The starting design is a nanobody, modelled against a DUF1902 domain-containing protein from Rodentibacter myodis. Every structure and every change in binding described here is a computed prediction; nothing has been measured at the bench. Residues are numbered sequentially along each chain, so the nanobody numbers do not follow an antibody scheme.

Target sequence: MSVKNRLDRINPPYLVEVMYDVEDNVPSWIGTCDKLRLVTEGRTYEELQERVWEIAPEMHELQGYGKESDNIRISFIQTESHTEHQRLEM
Starting binder sequence: QVQLVESGGGLVQPGGSLRLSCVDSRSDLDVSDKNWYRQAPGKERELVAALFSSGRTYYADSVKGRFTISRDNAKNTVYLQMRDLKPEDTAVYYCNLILSVGGRVIPWGQGTQVTVSS

Computed backbone of the complex, before any changes:
Amino acid sequence: MSVKNRLDRINPPYLVEVMYDVEDNVPSWIGTCDKLRLVTEGRTYEELQERVWEIAPEMHELQGYGKESDNIRISFIQTESHTEHQRLEM
Amino acid sequence: QVQLVESGGGLVQPGGSLRLSCVDSRSDLDVSDKNWYRQAPGKERELVAALFSSGRTYYADSVKGRFTISRDNAKNTVYLQMRDLKPEDTAVYYCNLILSVGGRVIPWGQGTQVTVSS
């Protein structure tokens, strides 16, 4: 029985799914949040996170969920399969 | 300030094609992200396609290979070229733009109706 993550029940975070993509030997990090109708890109994971933080508050207000100044919470989630993990180790 | 106008929708038979346009009213905006969304009756709005300043694109799985997003900077217009249209593509289509600096969002307009039926 976990007593952790009470914040997730009271003030649930927006879930940003993070994908690593390579096109023409150029890597890119793509983040999506279905609830915010948000998709964006960064050259590094850190740039992606920064970009998401720039956009998400305004999308939060645009969607009618609250105000841009609200203390929104964001969870960044990267899911990979066994095959994807093996490729990244190369 | 900046207003987006979506257009190009219409009634089309299955297998047909349409090209949607999204025009902004300002020519001096430094836009990084260009997005198309759609909303079918009784459903939530969903992201369909995105075009980033890097030139990379993102597509929802349901439209991959059939839809193409592009931008004509000279005309301040974002396009969504739709091919092999299916009844499940029926929706109101919306665009928005996100500025390079500060991530400011230019909200979607009134949308353009696409209807795919025999």
């Amino acid at each position: 029985m976990s007593v952790k993550n009470r914040l997730d029940r009271i003030n649930p975070p927006y879930l940003v799914e993070v994908m690593y993509d390579v096109e023409d030997n150029v890597p890119s990090w793509i983040g999506t949040c279905d609830k915010l109708r948000l998709v964006t890109e960064g050259r590094t994971y850190e740039e992606l996170q920064e970009r998401v933080w720039e956009i998400a508050p305004e999308m939060h207000e645009l969607q009618g969920y609250g105000k841009e100044s609200d203390n929104i919470r964001i969870s960044f989630i990267q899911t990979e399969s066994h095959t994807e993990h093996q490729r990244l180790e190369m | 300030q900046v207003q987006l106008v979506e257009s190009g929708g219409g009634l089309v038979q299955p297998g047909g094609s349409l090209r949607l346009s999204c025009v902004d009213s300002r020519s001096d905006l430094d836009v990084s992200d260009k997005n198309w969304y759609r909303q079918a009756p009784g459903k939530e709005r969903e992201l369909v396609a995105a075009l980033f300043s890097s030139g990379r694109t993102y597509y929802a799985d349901s439209v991959k290979g059939r839809f193409t997003i592009s931008r004509d900077n000279a005309k301040n217009t974002v396009y969504l070229q739709m091919r092999d249209l299916k009844p499940e593509d029926t929706a109101v289509y919306y665009c928005n733009l996100i500025l390079s600096v500060g991530g400011r969002v230019i909200p979607w307009g009134q949308g353009t109706q696409v209807t795919v039926s025999s």

In the model, the binder lies across two kinds of surface. Its second CDR and nearby framework cover target strands. Phe52 packs on Val39, Thr40 and Glu41, Ser54 hydrogen-bonds to Glu41, and Arg56 forms salt bridges with Asp21, Glu23 and Glu41. In the framework, Glu44 pairs with the target's Arg37 and Leu47 packs on Val39. The third CDR faces target helices: Ile98 packs on Ile55, the backbones of Leu99 and Ser100 hydrogen-bond to Arg51, Arg104 pairs with Glu58, and Val105 packs on Glu58 and Met59. Between the two regions, Asp33 in the first CDR hydrogen-bonds to Thr40 and forms a salt bridge with Arg51. This is the first parent sequence.

The first design carries two edits, Tyr58→His in the second CDR and Ser100→Thr in the third. Their combined effect on binding, judged against the parent sequence, is a predicted reduction. Tyr58 had packed on the target's Thr32 and Val39; His58 packs on Met19 and Ile30 instead. Thr100 keeps the backbone hydrogen bond to Arg51. The smaller, more polar ring may suit this patch less well, but the pair does not isolate either edit. The parent sequence stays unchanged.

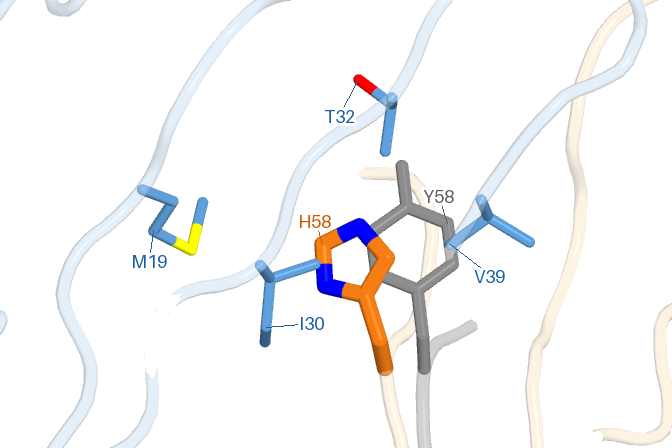
Close-up of Tyr58→His, with the old side chain in gray, the new one in orange and the target's Met19, Ile30, Thr32 and Val39 in blue. Dashes in these pictures mark polar contacts in a single prediction; the description keeps to bonds found in a majority of the models.

The next edit is Leu99→Ile, in the third CDR. As a result, predicted affinity toward the target is lost, and by a large margin. Leu99 had a backbone hydrogen bond to Arg51; Ile99 only grazes that residue. The binder also loses Ser32's hydrogen bond to Arg51 and Arg104's salt bridge with Glu58, while Val105 gains packing on Leu62. The loss of polar contacts probably outweighs that gain. The edit is dropped.

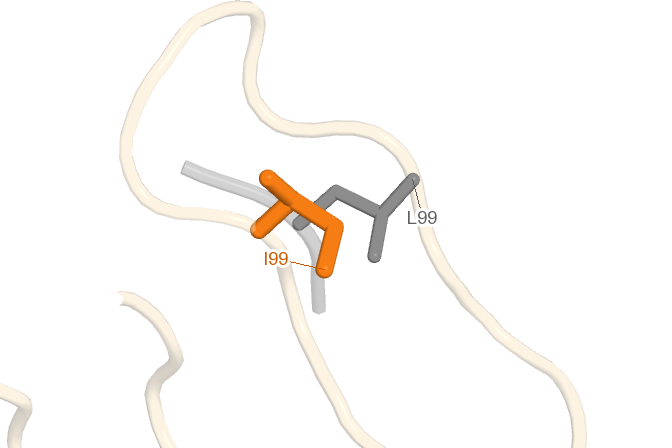
Close-up of Leu99→Ile, where no target residue lies close enough to be drawn.

Phe52→Leu changes the side chain at the center of the second CDR's contact with the strands. With this edit, binding is expected to increase relative to the parent sequence. Leu52 packs on the same three target residues as Phe52 did: Val39, Thr40 and Glu41. Around it, Leu47 now also packs on Arg37, and Ser53 hydrogen-bonds to Glu41, though Tyr58 no longer packs on Thr32. A likely reading is that the smaller hydrophobic side chain keeps the contact while letting its neighbors settle. Leu52 joins the parent sequence.

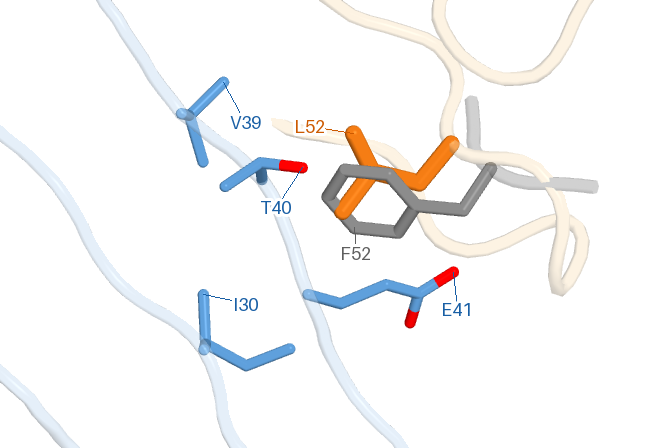
Close-up of Phe52→Leu beside the target's Ile30, Val39, Thr40 and Glu41.

Two edits in the second CDR come next, Ser54→His and Arg56→Ser. Next to the parent sequence, this design is predicted to bind the target far worse. His54 keeps its backbone hydrogen bond to Glu41 and packs on Glu41 and Arg43, but loses the side-chain hydrogen bond Ser54 made. Arg56 had reached Asp21, Glu23, Val26, Ser28 and Glu41; Ser56 keeps only a hydrogen bond to Glu41. The short serine probably cannot cover that ground, though the edits were not separated. Neither is kept.

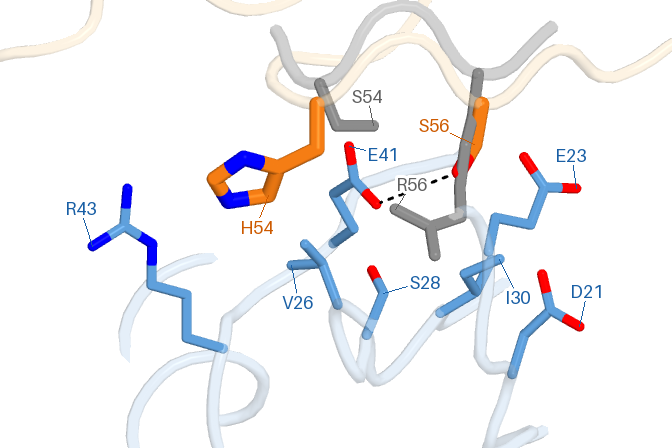
Close-up of Ser54→His and Arg56→Ser with the target's Asp21, Glu23, Val26, Ser28, Ile30, Glu41 and Arg43.

In the third CDR, the next design pairs Ser100→Asp with Val105→Lys. The computed verdict on it is detrimental. Asp100 gains a salt bridge with Arg51 but sits near Glu47, which is also negative. Lys105 pairs with Glu68 and hydrogen-bonds to the backbone of Glu54, yet gives up Val105's packing on Glu58 and Met59. Also lost are the backbone hydrogen bonds to Arg51 and Arg104's salt bridge with Glu58. The new charges apparently do not repay these losses. The parent sequence stands.

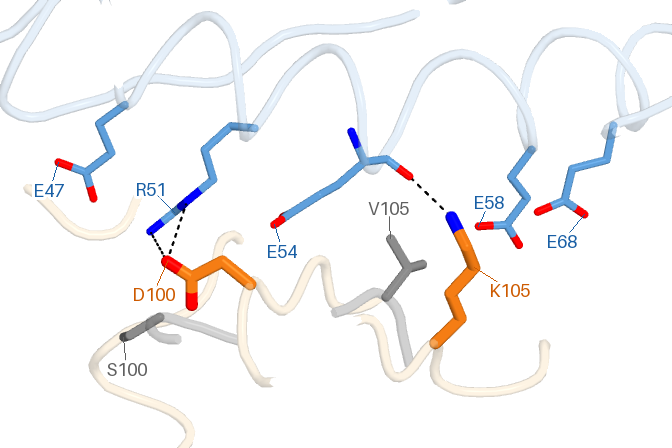
Close-up of Ser100→Asp and Val105→Lys, the old binder laid onto the new pose, with the target's Glu47, Arg51, Glu54, Glu58 and Glu68.

Leu52→Ile and Ile98→Val both exchange one aliphatic side chain for another. Predicted affinity after these edits stands below that of the parent sequence. Ile52 still packs on Val39 and Glu41 but no longer on Thr40, and Leu47 loses its packing on Val39. Val98 still packs on Ile55. The slightly poorer hydrophobic coverage of the strand may explain the drop, without showing which edit matters more. Leu52 and Ile98 remain.

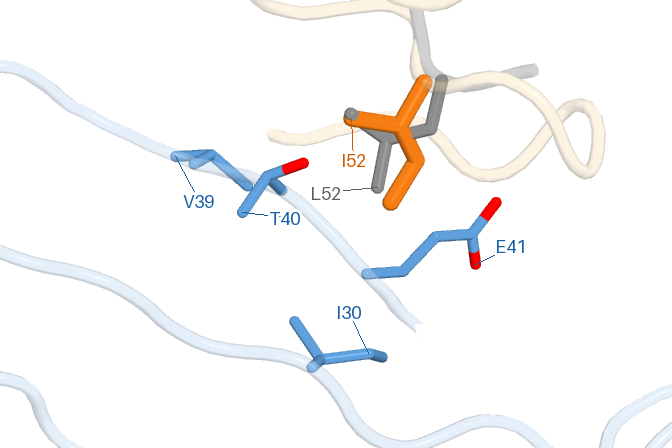
Close-up of Leu52→Ile with the target's Ile30, Val39, Thr40 and Glu41.

Arg56→His returns to the edge of the second CDR, this time alone. Its effect on binding, judged against the parent sequence, is a predicted improvement. The salt bridges with Asp21, Glu23 and Glu41 disappear. In their place, His56 packs on Asp21, Glu23, Val26, Ser28 and Ile30, and its side chain hydrogen-bonds to the backbone of Asp21 and Val26. The backbone of neighboring Thr57 also hydrogen-bonds to Glu23. An aromatic ring that can both pack and hydrogen-bond seems to suit this mixed surface. His56 is carried forward.

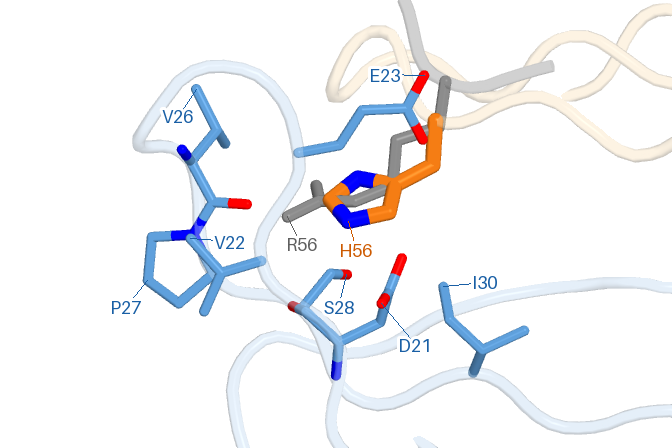
Close-up of Arg56→His with the target's Asp21, Val22, Glu23, Val26, Pro27, Ser28 and Ile30.

Leu52→Asn places a polar amide where the parent sequence has a hydrophobic side chain. As a result, predicted affinity toward the target is lost, again heavily. Asn52 packs only on Glu41, having left Val39 and Thr40. Ser53's backbone hydrogen bond to Glu41 and His56's hydrogen bond to the backbone of Asp21 go too. A polar group probably makes a poor partner for Val39. Leu52 stays.

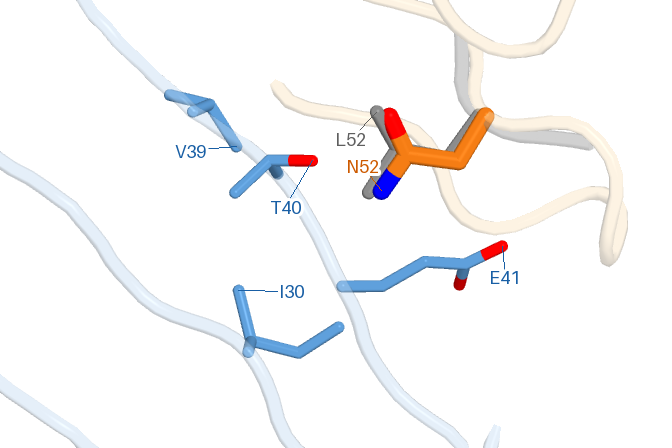
Close-up of Leu52→Asn with the target's Ile30, Val39, Thr40 and Glu41.

Asp33→Asn, in the first CDR, removes a negative charge while barely changing size. With this edit, binding is expected to stay level with the parent sequence. Asp33 had hydrogen-bonded to Thr40 and formed a salt bridge with Arg51. Asn33 hydrogen-bonds to both residues and to the backbone of Val39, although Ser53's side-chain hydrogen bond to Glu41 is lost. Hydrogen bonding seems able to stand in for the charge here. With no gain predicted, Asp33 is retained.

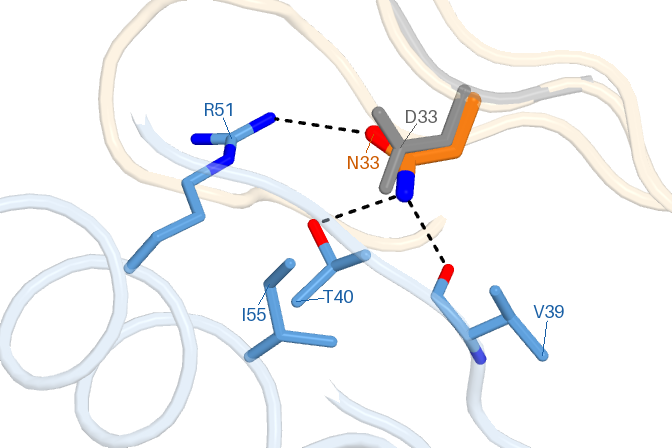
Close-up of Asp33→Asn with the target's Val39, Thr40, Arg51 and Ile55.

Leu99→Val shortens the side chain at a position already visited. Next to the parent sequence, this design is predicted to bind the target worse. Val99 keeps the backbone hydrogen bond to Arg51, but Ser32 loses its own bond to that arginine, and Asp33 comes near Glu41, a like charge. The smaller side chain may support the loop less well, though the contacts do not settle the matter. Leu99 stays.

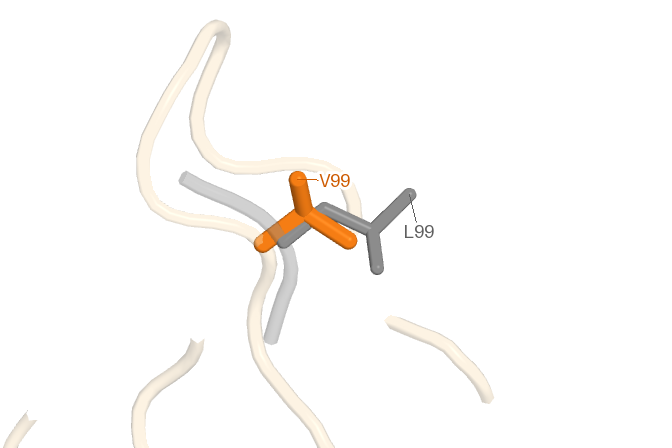
Close-up of Leu99→Val, where no target residue lies close enough to be drawn.

Leu99→Pro tries a third replacement at the same place. The computed verdict is detrimental. Pro99 also keeps the backbone hydrogen bond to Arg51, and Arg104 gains a salt bridge with Glu68 and packing on Glu58. Against that, Ser32 and Asp33 both lose their bonds to Arg51, and His56 loses its hydrogen bond to the backbone of Asp21. The lost polar contacts plausibly cost more than Arg104 gains. Leu99 remains in the parent sequence.

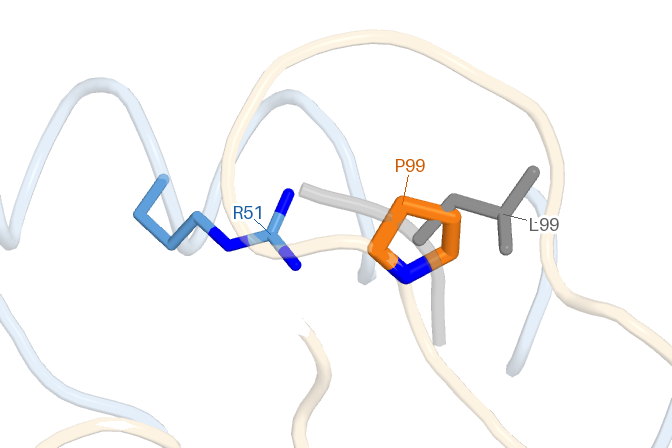
Close-up of Leu99→Pro with the target's Arg51.

Asp33→Phe exchanges a small charged side chain for a large aromatic one. Predicted affinity after this edit stands far below that of the parent sequence. Phe33 packs on Thr40 and Glu41, and Leu52 gains packing on Ile30, but the hydrogen bond to Thr40 and the salt bridge with Arg51 are gone. Unlike asparagine, phenylalanine offers no polar side-chain group to replace them, which probably matters. Asp33 stays.

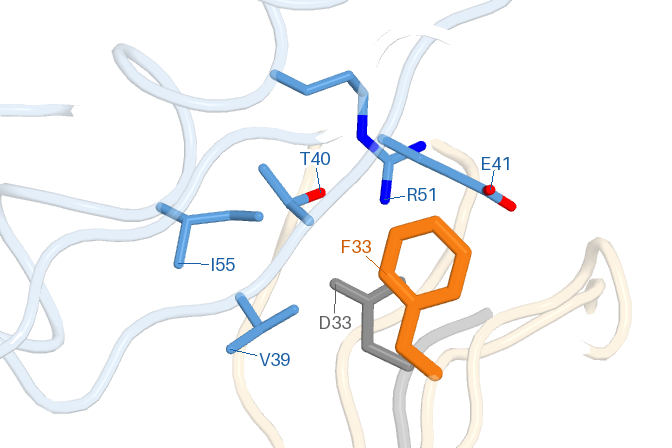
Close-up of Asp33→Phe with the target's Val39, Thr40, Glu41, Arg51 and Ile55.

Pro107→Asn lies toward the end of the third CDR. Its effect on binding, judged against the parent sequence, is a predicted reduction. Both side chains only just reach the target's Leu62. The recorded changes lie elsewhere: Ile98 gains a backbone hydrogen bond to Arg51, while Ser32 loses its bond to Arg51 and Val105 its packing on Met59. The direct contacts do not explain the result. Pro107 is kept.

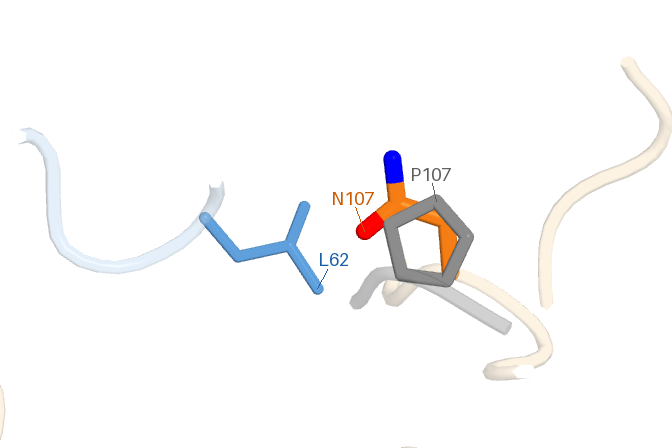
Close-up of Pro107→Asn with the target's Leu62.

Ser54→Asn and Val105→Pro are combined in the next design, one facing the strands and the other the helices. As a result of the two edits, predicted affinity toward the target is lost by a large margin. In the parent sequence, Ser54 hydrogen-bonds to Glu41, and Val105 packs on Glu58 and Met59 with a backbone hydrogen bond to Glu58. The model gives no trustworthy placement for the edited binder, so no new contacts can be read and the cause stays open. Both edits are dropped.

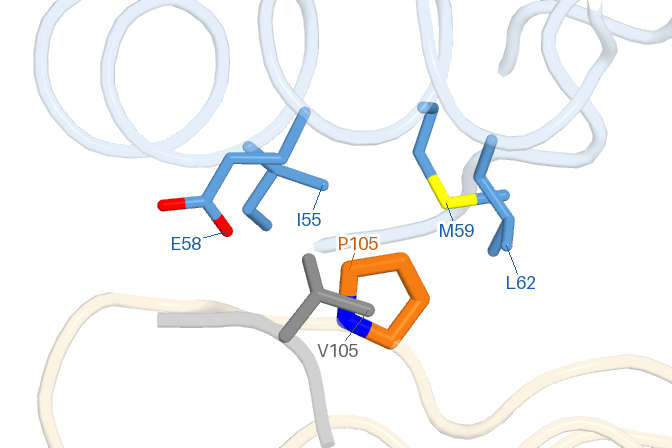
Close-up of Val105→Pro with the target's Ile55, Glu58, Met59 and Leu62.

Ser32→Gly in the first CDR is joined by Val105→Ile in the third. With both edits, binding is expected to increase relative to the parent sequence. Gly32 loses Ser32's hydrogen bond to Arg51, and Ser53 loses its side-chain bond to Glu41. Ile105 keeps the backbone hydrogen bond to Glu58 and extends Val105's packing from Glu58 and Met59 to Ile55 and Leu62. This larger hydrophobic contact is a plausible source of the gain, but glycine's share is unknown. Gly32 and Ile105 enter the parent sequence together.

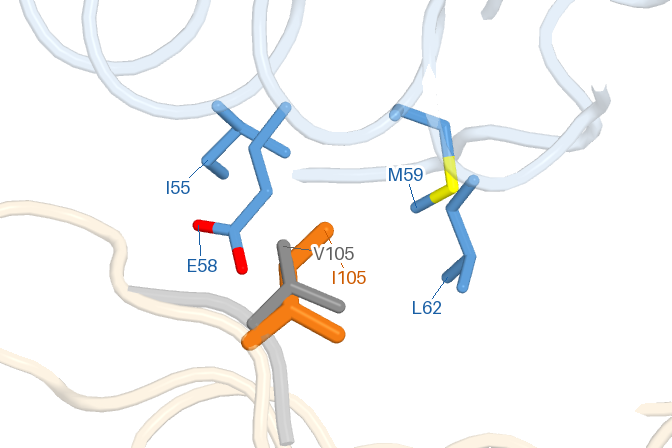
Close-up of Val105→Ile with the target's Ile55, Glu58, Met59 and Leu62.

Ser54→Thr adds a methyl group at a position that hydrogen-bonds to Glu41. Next to the parent sequence, this design is predicted to bind the target equally well. Thr54 keeps both the backbone and side-chain hydrogen bonds to Glu41 and adds packing on Val26 and Glu41. Keeping the hydroxyl probably preserves the interaction, and the extra packing brings no predicted benefit. Ser54 is retained.

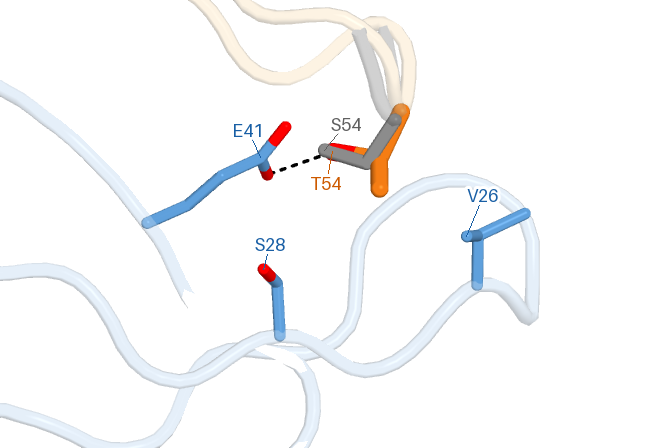
Close-up of Ser54→Thr with the target's Val26, Ser28 and Glu41.

Asp33→Ile tests an aliphatic side chain in the first CDR. The computed verdict is detrimental. Ile33 still packs on Thr40 and removes the like-charge approach to Glu41, but it loses the hydrogen bond to Thr40 and the salt bridge with Arg51. His56 also loses its hydrogen bond to the backbone of Asp21. As with phenylalanine, the missing polar group is the likely problem. Asp33 stays.

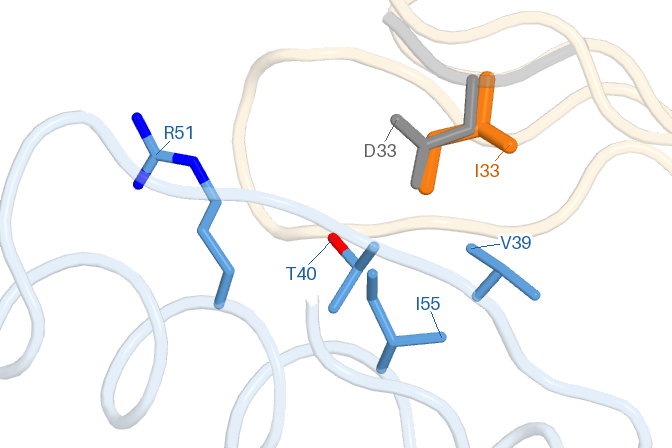
Close-up of Asp33→Ile with the target's Val39, Thr40, Arg51 and Ile55.

Ser100→Thr, first seen beside Tyr58→His, now appears alone. Predicted affinity after the edit stands level with that of the parent sequence. Thr100 makes the same backbone hydrogen bond to Arg51 as Ser100, so the small change in side chain appears to matter little. This hints that Tyr58→His caused the earlier reduction, though the parent sequence has changed since. Ser100 is kept.

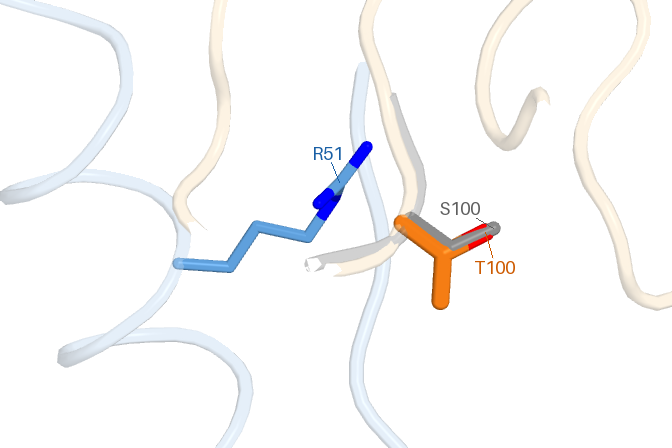
Close-up of Ser100→Thr with the target's Arg51.

Asp33→Trp and Asn96→Tyr introduce two large aromatic side chains. Their combined effect on binding, judged against the parent sequence, is a large predicted reduction. Trp33 packs on Thr40 and Arg51 but gives up Asp33's hydrogen bond and salt bridge. Asn96 had skimmed Met59 and Leu62; Tyr96 only skims Arg37. Leu52 also loses its packing on Thr40. Bulk without the polar contacts again looks unfavorable at position 33, although the pair leaves the blame shared. Neither edit is kept.

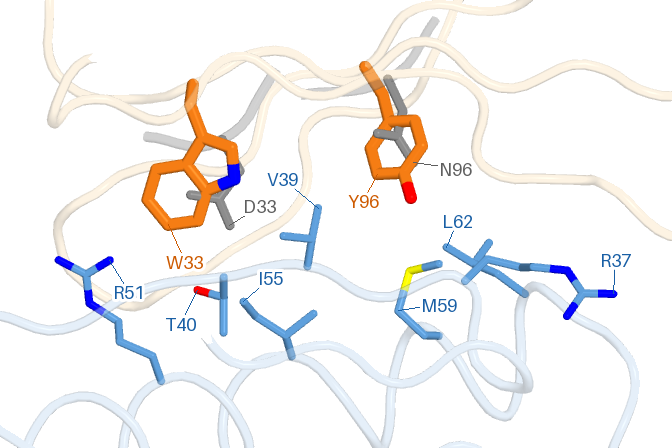
Close-up of Asp33→Trp and Asn96→Tyr with the target's Arg37, Val39, Thr40, Arg51, Ile55, Met59 and Leu62.

The overall best is therefore the parent sequence carrying Ser32→Gly, Phe52→Leu, Arg56→His and Val105→Ile, predicted to bind far better than the starting design.

Final binder sequence: QVQLVESGGGLVQPGGSLRLSCVDSRSDLDVGDKNWYRQAPGKERELVAALLSSGHTYYADSVKGRFTISRDNAKNTVYLQMRDLKPEDTAVYYCNLILSVGGRIIPWGQGTQVTVSS

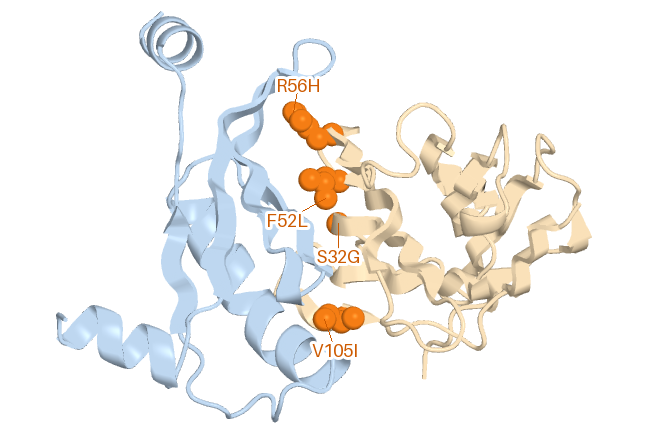
The whole final complex, with the target in pale blue, the binder in pale orange and the side chains that differ from the start as orange spheres.

What the predictions favor is a binder that matches each part of this surface separately. Against the strand formed by Val39, Thr40 and Glu41, position 52 wants leucine: phenylalanine is weaker and asparagine much weaker, while isoleucine fell short only in company with another edit. Next to it, position 54 wants a small hydroxyl side chain that hydrogen-bonds to Glu41, and serine and threonine serve equally. At the edge near Asp21, Glu23 and Val26, histidine at position 56 outdoes arginine, so packing and hydrogen bonding can be worth more than salt bridges; serine there did badly, but alongside a second edit.

Position 33 wants a compact polar side chain that can engage Thr40 and Arg51. Aspartate and asparagine are level, while phenylalanine and isoleucine lose ground, as does tryptophan in a paired design. Position 99 favors leucine over isoleucine, valine and proline, for reasons the contacts only partly show. Serine or threonine suits position 100, where the backbone meets Arg51, and proline is preferred to asparagine at position 107.

Against the helix residues Ile55, Glu58, Met59 and Leu62, position 105 appears to want a hydrophobic side chain with the reach of isoleucine; lysine and proline fared poorly there, though every edit at this position came with a partner. The things to avoid are polar groups facing Val39, bulky or greasy side chains in place of Asp33, and new charges in the third CDR bought at the cost of its existing contacts.